A binder for this site had to grip the outside of a folded protein, where strands and loops set greasy side chains next to charged ones and exposed backbone. Covering the nonpolar parts of such a surface pays only if the polar groups nearby keep their water or find new partners. The target was the 14 kDa fatty acid-binding protein-like from Saccoglossus kowalevskii, and the binder was a nanobody. All structures and effects described here came from a prediction model rather than from measurement, and real binding may differ.

Target sequence: MSILQLMIGKWKHDRDSDDDDLIEVLMQGMGLPLAVARITACSSPVINISQNGDVYCIQFDIEKQSFVATFKIGQPFDEMTNPMGKKRKSLTYIDDEGRLVMKAVDPKDTFISIWNVQGDELTTTLVDDDEKAVRYYHRV

Starting nanobody: EVQLVESGGGQVETGGSLRLSCQASGSISGFGLLAWFRQRPGKEREFVATILNQSDESTYGSSVKGRFTISRDNAKSTVYLQMNSLKPEDTAVYYCYAAKGIKDSWGQGTQVTVSS

Co-folded model of the target and the binder:
């Protein structure tokens, strides 16, 4: 079963590898507005991942707001659907370890997220320049 | 780090063809995605074509679909872009791109100029 098939479903944030301050910084690197980045770092968001044909949708719910990425693997897409967030053109591919990589096309934008599933645990590894942290989610 | 060097750019008349090559300094068999991007005058860098190295699935920008073909030869560590039915709007610097894990590499670019 591919990583993309394993990712399908609903996921609730469980824990982080690092404290809220580092998570907040990485959420700003992801393009979230400052206030949303802080709320996201301090709360337990829900991720809903779905597929329709070859199109994938990742919906990130925090408080009363939703952020949506809709994409085909290997095809650049606009990552932002919330007008208050940073617009980023991104692409996705599967790395040699079988993980989903989502990264910006702009070489000046150093933000990368790496998505993986092992059993009933989804991990999102957030990387921006020299900063790195992992968010852990369980299947619900 | 893999270094990428493009070649095959130049001047061509509208309707002509060019084939771009991108030579990698090392193996490309472990990369997840290989691609061509371009930067047209006064515009931001834009996607032209991608190929998923493991599945051979290719994706194209809407303005080039049906005219351009991305391919690669892993034995030669080379990525290609065959450009047919060229238009003045295809005038740009074309960049080779390769991604492996969290690391990526960009070529220096090769100029393609399509005259009317």
């Amino acid at each position: 079963m591919s990583i993309l098939q394993l990712m399908i479903g609903k996921w609730k944030h469980d824990r982080d590898s690092d404290d809220d301050d580092l998570i907040e910084v990485l959420m700003q690197g992801m393009g979230l507005p400052l206030a949303v980045a802080r709320i996201t770092a301090c709360s337990s968001p829900v991720i809903n991942i779905s597929q329709n044909g070859d199109v994938y949708c990742i919906q990130f719910d925090i408080e009363k707001q939703s952020f949506v990425a809709t994409f085909k693997i290997g095809q650049p897409f606009d990552e932002m659907t919330n007008p208050m967030g940073k617009k980023r053109k991104s692409l996705t591919y599967i790395d040699d370890e079988g993980r989903l990589v989502m990264k910006a096309v702009d070489p000046k934008d150093t933000f990368i997220s790496i998505w993986n599933v092992q059993g009933d645990e989804l991990t999102t590894t957030l990387v921006d320049d020299d900063e790195k942290a992992v968010r852990y989610y369980h299947r619900v | 780090e893999v270094q990428l060097v493009e070649s095959g750019g130049g001047q061509v008349e509208t309707g002509g063809s060019l084939r771009l090559s991108c030579q990698a300094s090392g193996s490309i068999s472990g990369f997840g995605l290989l691609a061509w991007f371009r930067q047209r005058p006064g515009k931001e860098r834009e996607f032209v074509a991608t190929i998923l190295n493991q599945s051979d699935e290719s994706t194209y920008g809407s303005s080039v679909k049906g005219r351009f073909t991305i391919s690669r030869d892993n034995a030669k560590s080379t990525v290609y872009l065959q450009m047919n039915s060229l238009k003045p709007e295809d005038t740009a610097v074309y960049y080779c791109y390769a991604a492996k894990g969290i690391k990526d590499s960009w070529g220096q670019g090769t100029q393609v100029t399509v005259s009317s």

Residues are numbered sequentially along each chain, without an antibody numbering scheme. In the starting model, the nanobody's CDR2 lay against the target's loop from Ile73 to Gln75, while CDR1 and CDR3 met at the target's Tyr93. CDR3 also reached the target's Lys103, Ile112 and Ile114, and framework aromatics covered its Pro76, Val105 and Pro107. Each round altered the working design, meaning the best one so far, and was judged against it.

Round 1 tried L33F in CDR1, which was predicted to be severely damaging. The binder's Leu33 had rested against the target's Tyr93, and with phenylalanine there the model could not place the nanobody reliably. Both side chains are hydrophobic, so the likely difficulty was the size and rigidity of the ring. The starting sequence remained the working design.

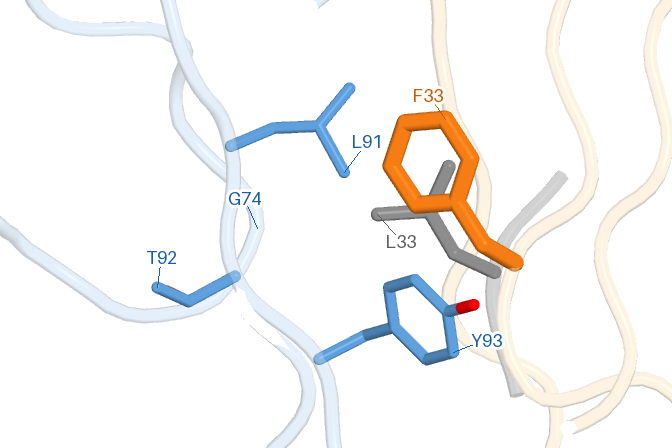
L33F is shown with the old side chain in gray, the new one in orange, and the target's Gly74, Leu91, Thr92 and Tyr93 in blue. These views use one predicted model apiece and draw its polar contacts as dashes; only those that persist from model to model count as bonds in the text.

In round 2, the neighboring substitution G32M was predicted to be tolerated, with no real change in rank. Glycine had only grazed the target's Tyr93 and Ile94, whereas methionine lay along Tyr93, Asp95 and Asp96. The binder's Thr50 and Tyr97 picked up contacts with the target's Pro76 and Leu91, respectively, but Leu33 lost its hold on Tyr93. A greasy chain beside two carboxylates may have earned little for the area it covered, and it was not kept.

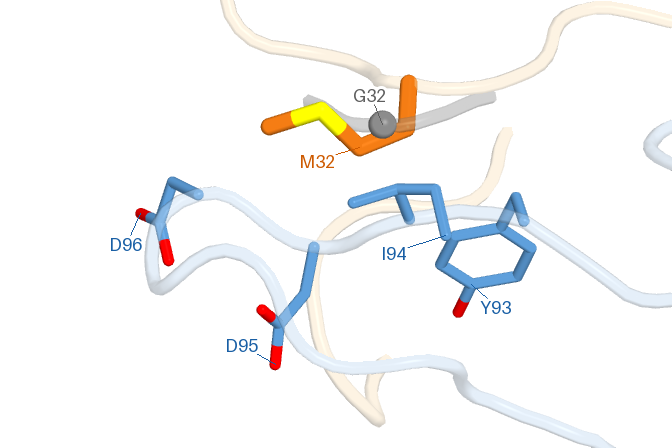
G32M is shown beside the target's Tyr93, Ile94, Asp95 and Asp96.

K100Q, in CDR3, ranked about level with the working design in round 3. Lysine and glutamine each made only glancing contact with the target's Tyr93 and Asp96. Since removing the positive charge made little difference, the lysine probably drew little from the nearby aspartate. Lys100 stayed.

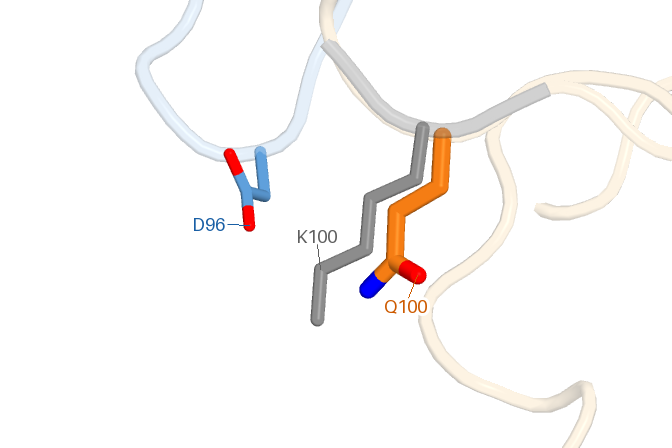
K100Q is shown with the target's Asp96.

Round 4 combined G30N, T50L and I102V, and the result ranked far lower, with no dependable binding arrangement. In the working design, Gly30 skimmed the target's Asp96, Thr50 hydrogen-bonded to the backbone of its Gly74, and Ile102 touched its Ile112 and Ile114. Leucine has no hydroxyl for that bond, and valine has less reach than isoleucine. Either could have mattered, as could the lost flexibility of glycine, and all three substitutions were dropped.

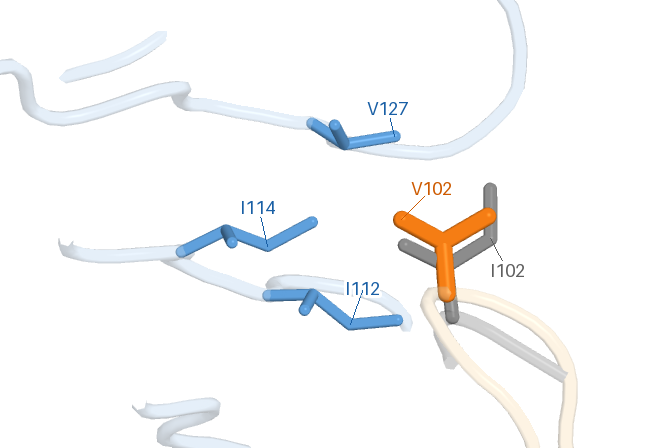
I102V is shown near the target's Ile112, Ile114 and Val127.

Round 5 paired A99I with D104T in CDR3, and together they were predicted to strengthen binding. Ala99 had touched the target's Tyr93, and the larger isoleucine reached Lys103 as well. At binder position 104, threonine exchanged the aspartate's salt bridge to Lys103 for a hydrogen bond and added contact with the target's Pro107.

Elsewhere, the binder's Leu33 and Tyr97 settled against the target's Leu91, and Tyr97 formed a hydrogen bond to the backbone of Val105. Thr59 lost its contact with the target's Gln75, and Ile102 lost Ile114. Better coverage of the nonpolar strand surface seemed to outweigh the lost ion pair, although neither substitution could be credited alone. Both entered the working design.

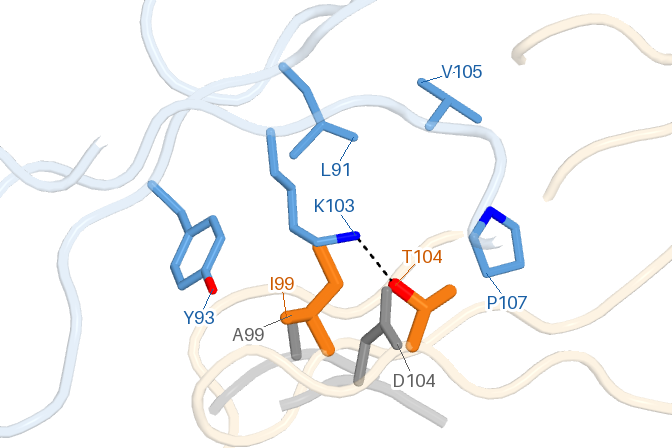
A99I and D104T are shown among the target's Leu91, Tyr93, Lys103, Val105 and Pro107.

The CDR2 substitution T59S was computed to be unfavorable in round 6. Threonine had lightly brushed the target's Ile73, Gly74 and Gln75, and serine brushed only Ile73 and Gln75. So small a change in contact hardly explained the drop. Serine keeps the hydroxyl but lacks the methyl branch, which may have helped to orient it or steady the strand. Thr59 was retained.

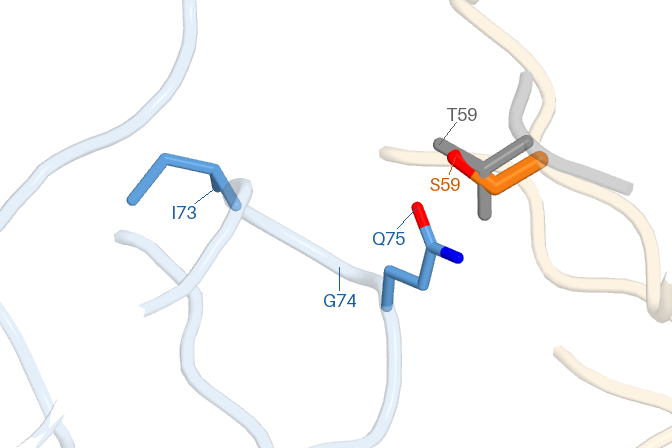
T59S is shown next to the target's Ile73, Gly74 and Gln75.

Round 7 brought F31L in CDR1, which ranked higher. Neither phenylalanine nor leucine made lasting contact with the target, so any effect was presumably indirect, perhaps through the shape of the loop. In this model the binder's Thr59 met the target's Gln75 and hydrogen-bonded to it, while Leu52 slipped off Gly74. That bond was absent from some later models of the working design, making it an uncertain explanation. Leu31 was carried forward.

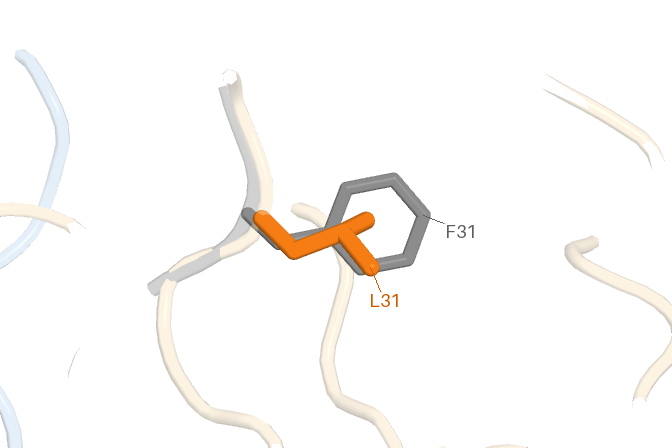
F31L is shown with no target residue close enough to be drawn.

G32A, in round 8, was predicted to stabilize the complex. The added methyl group turned glycine's faint touch on the target's Tyr93 into a firm contact, although the binder's Leu33 eased away from Gly74 and Tyr93, and Ile99 from Lys103. Alanine may have supplied the useful part of the earlier methionine without extending toward the aspartates, though the two were tried in different backgrounds. It also restricts the backbone more than glycine does. Ala32 joined the working design.

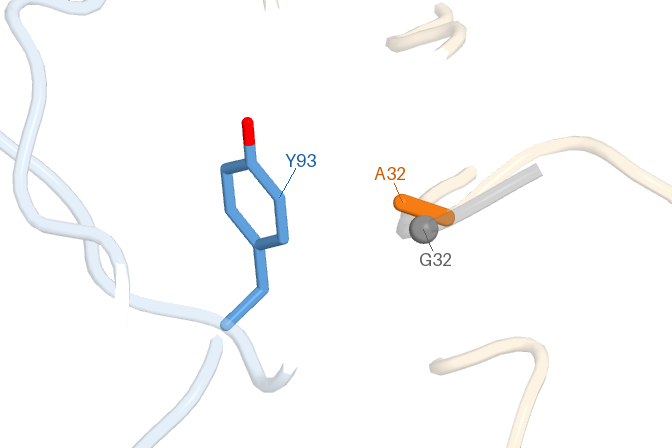
G32A is shown beside the target's Tyr93.

Round 9 introduced L52G, T59N and T104E, a set predicted to be highly damaging. No trustworthy complex emerged. Glycine removed the side chain that had leaned on the target's Ile73, and asparagine replaced the branched threonine near Gln75. Glutamate could in principle have paired with the target's Lys103, but it also put a charge where Thr104 had met Pro107. The effects could not be separated, and none of the three was kept.

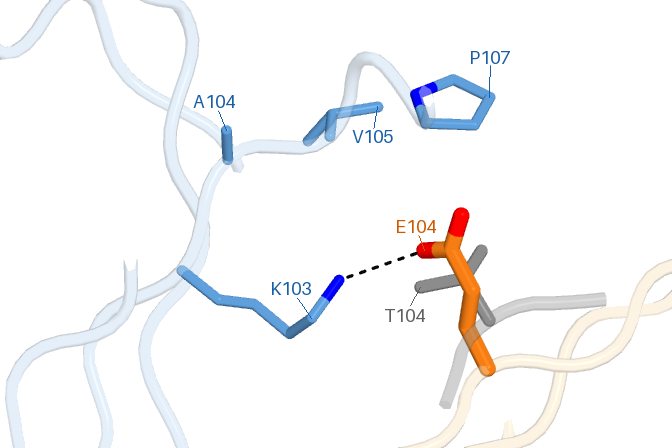
T104E is shown with the target's Lys103, Ala104, Val105 and Pro107.

With L52I and Y97R, round 10 ranked far below the working design, and the nanobody's position became uncertain. Tyr97, at the base of CDR3, had covered the target's Leu91 and Val105 while hydrogen-bonding to the Val105 backbone. Arginine would bring a positive charge to that nonpolar patch, close to the target's Lys103. This seemed the likelier cause, but isoleucine's different branching could also have spoiled the fit to the target's Ile73. Both were discarded.

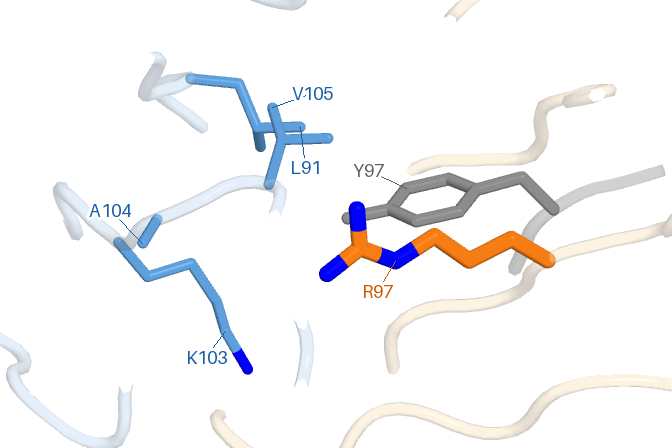
Y97R is shown near the target's Leu91, Lys103, Ala104 and Val105.

Round 11 tested I99D alone, and it was predicted to weaken binding sharply. Ile99 had sat against the target's Leu91 and Tyr93, whereas the aspartate variant gave no convincing docked structure. Burying a carboxylate there would strip it of water, a cost that the target's nearby Lys103 apparently could not repay. The isoleucine stayed.

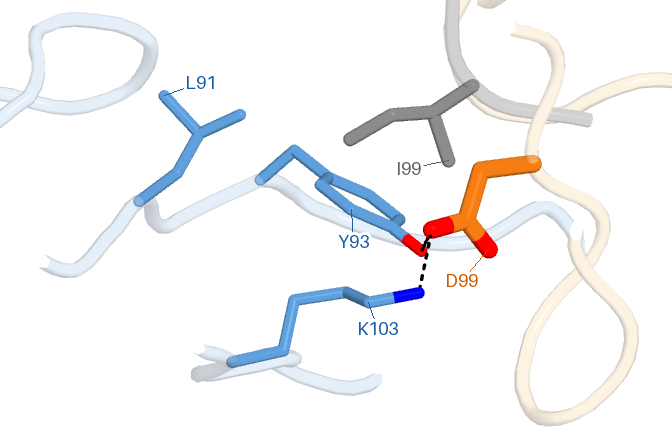
I99D is shown among the target's Leu91, Tyr93 and Lys103.

In round 12, Q54P, D56G and T104D were computed to be strongly unfavorable. Asp104 restored the original salt bridge to the target's Lys103 but gave up Pro107, and the binder's Tyr97 lost both its nonpolar contact and its backbone hydrogen bond with Val105. Positions 54 and 56 stayed clear of the target, though proline and glycine could have reshaped CDR2. Whatever the cause, regaining the ion pair did not compensate, and the set was rejected.

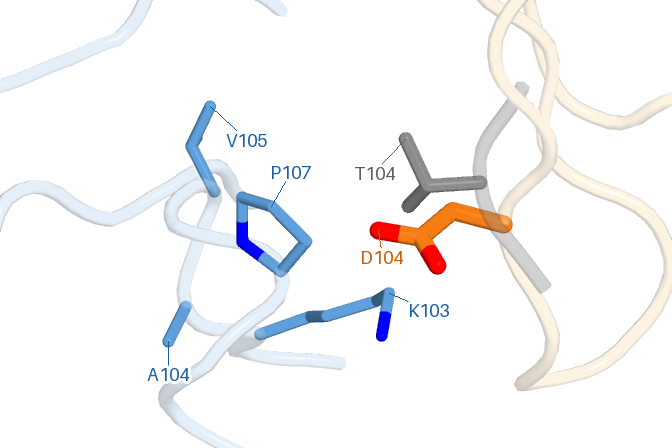
T104D is shown with the target's Lys103, Ala104, Val105 and Pro107.

The substitutions of round 13, L33V, T50L and I99V, were predicted to destabilize the complex greatly. Val33 engaged the target's Leu91 and Tyr93 more closely than leucine had, and Leu52 regained Gly74. Leu50 reached Leu91 but forfeited the hydrogen bond to the Gly74 backbone, while the shorter Val99 held only Tyr93. The binder's Phe37, Phe47 and Tyr97 also lost contacts with the target's Pro76, Gln75 and Leu91, respectively. Both variants carrying T50L had now ranked far lower, which suggested a role for the hydroxyl without proving it. The working design was unchanged.

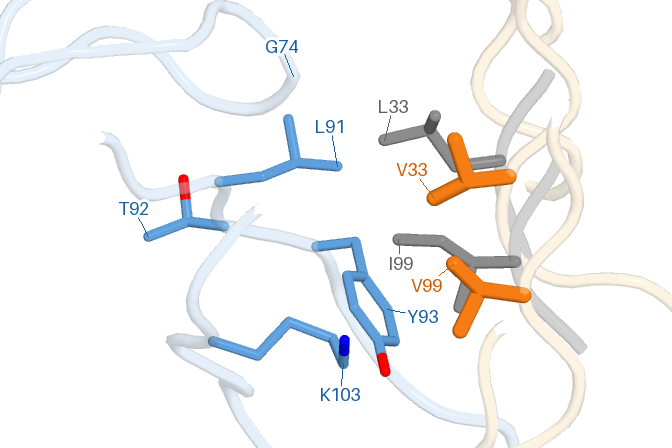
L33V and I99V are shown with the target's Gly74, Leu91, Thr92, Tyr93 and Lys103.

T59Y and Y97F together ranked much lower in round 14, leaving the model unsure how the chains met. Phenylalanine kept the ring at position 97 but lacked the hydroxyl that could bond to the backbone of the target's Val105. Tyrosine at 59 put a bulky ring where threonine had just skirted the target's loop from Ile73 to Gln75. A lost bond and crowding were both plausible causes, and neither substitution was adopted.

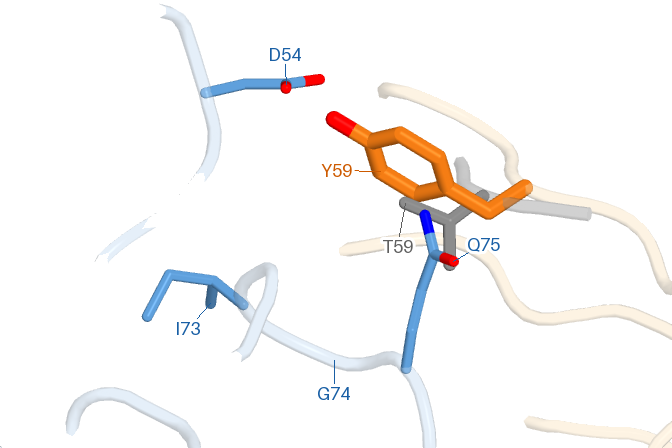
T59Y is shown near the target's Asp54, Ile73, Gly74 and Gln75.

Round 15 tried L33V, L52F and T59D, which were predicted to weaken binding severely and yielded no reliable complex. Leu33 had been only loosely in touch with the target around Leu91 and Tyr93. In CDR2, the substitutions enlarged the residue resting on the target's Ile73 and placed a charge beside its Gln75. The loop may have accommodated neither, but a contribution from Val33 could not be excluded. All three were set aside.

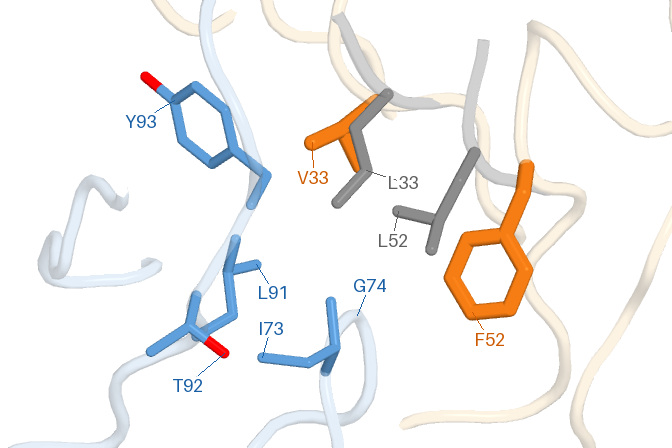
L33V and L52F are shown with the target's Ile73, Gly74, Leu91, Thr92 and Tyr93.

In round 16, L34V, I102L and T104V were predicted to be advantageous. Binder position 34 made no persistent target contact with either side chain, and Leu102 met the target's Ile112 as isoleucine had. Val104, similar in shape to threonine, kept the contact with Pro107 while giving up the hydrogen bond to Lys103. The binder's Leu33 also returned to the target's Tyr93. The polar link to the lysine therefore appeared dispensable, although the gain could not be assigned to one substitution. All three were kept.

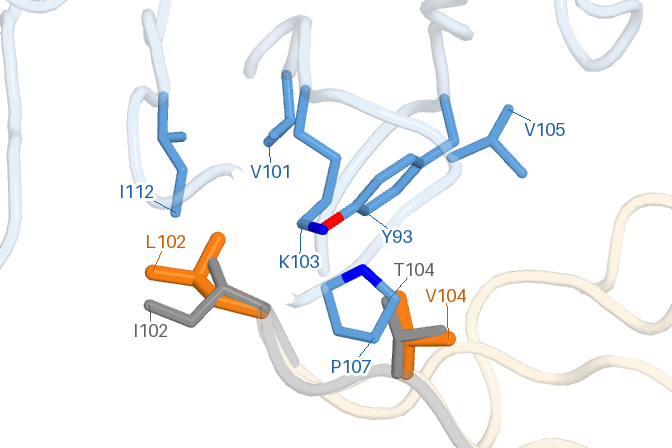
I102L and T104V are shown with the target's Tyr93, Val101, Lys103, Val105, Pro107 and Ile112.

That design was the best of the run. It carried F31L, G32A, L34V, A99I, I102L and D104V relative to the start, ranked far above it, and had a confidently predicted interface.

Final nanobody: EVQLVESGGGQVETGGSLRLSCQASGSISGLALVAWFRQRPGKEREFVATILNQSDESTYGSSVKGRFTISRDNAKSTVYLQMNSLKPEDTAVYYCYAIKGLKVSWGQGTQVTVSS

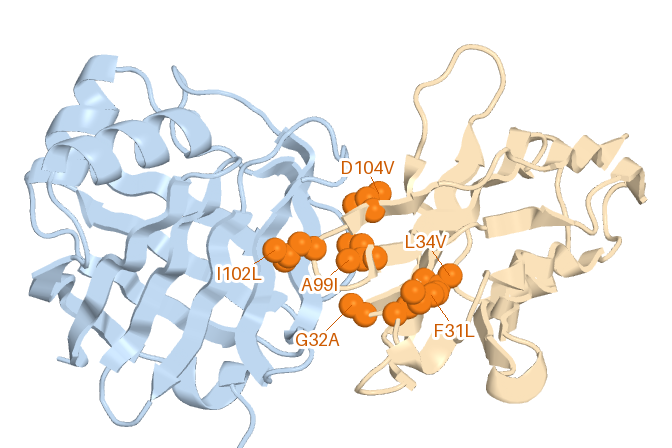
The whole final complex is shown with the target in pale blue, the binder in pale orange, and the side chains that differ from the start as orange spheres.

Overall, the predictions favored closely fitted nonpolar side chains over the target's Leu91 and Tyr93, with alanine at binder position 32, leucine at 33 and isoleucine at 99. They favored aliphatic residues at 102 and 104, facing the target's Ile112 and Pro107, and retained the framework's Phe37 and Phe47 around its Pro76. Hydrogen bonds ran from Thr50 to the target's Gly74 backbone, from Tyr97 to its Val105 backbone, and from the Gly101 backbone to its Tyr93. Along the target's loop, the preferred residues remained Leu52 against Ile73 and Thr59 beside Gln75.

The clearest things to avoid, each tested alone, were phenylalanine at 33, aspartate at 99 and, less severely, serine at 59. Combined substitutions also argued, less directly, against removing the hydroxyls at 50 and 97 or placing an acid at 104 to pair with the target's Lys103. In these models, the site favored snug hydrophobic contact and a few neutral hydrogen bonds over added bulk or charge.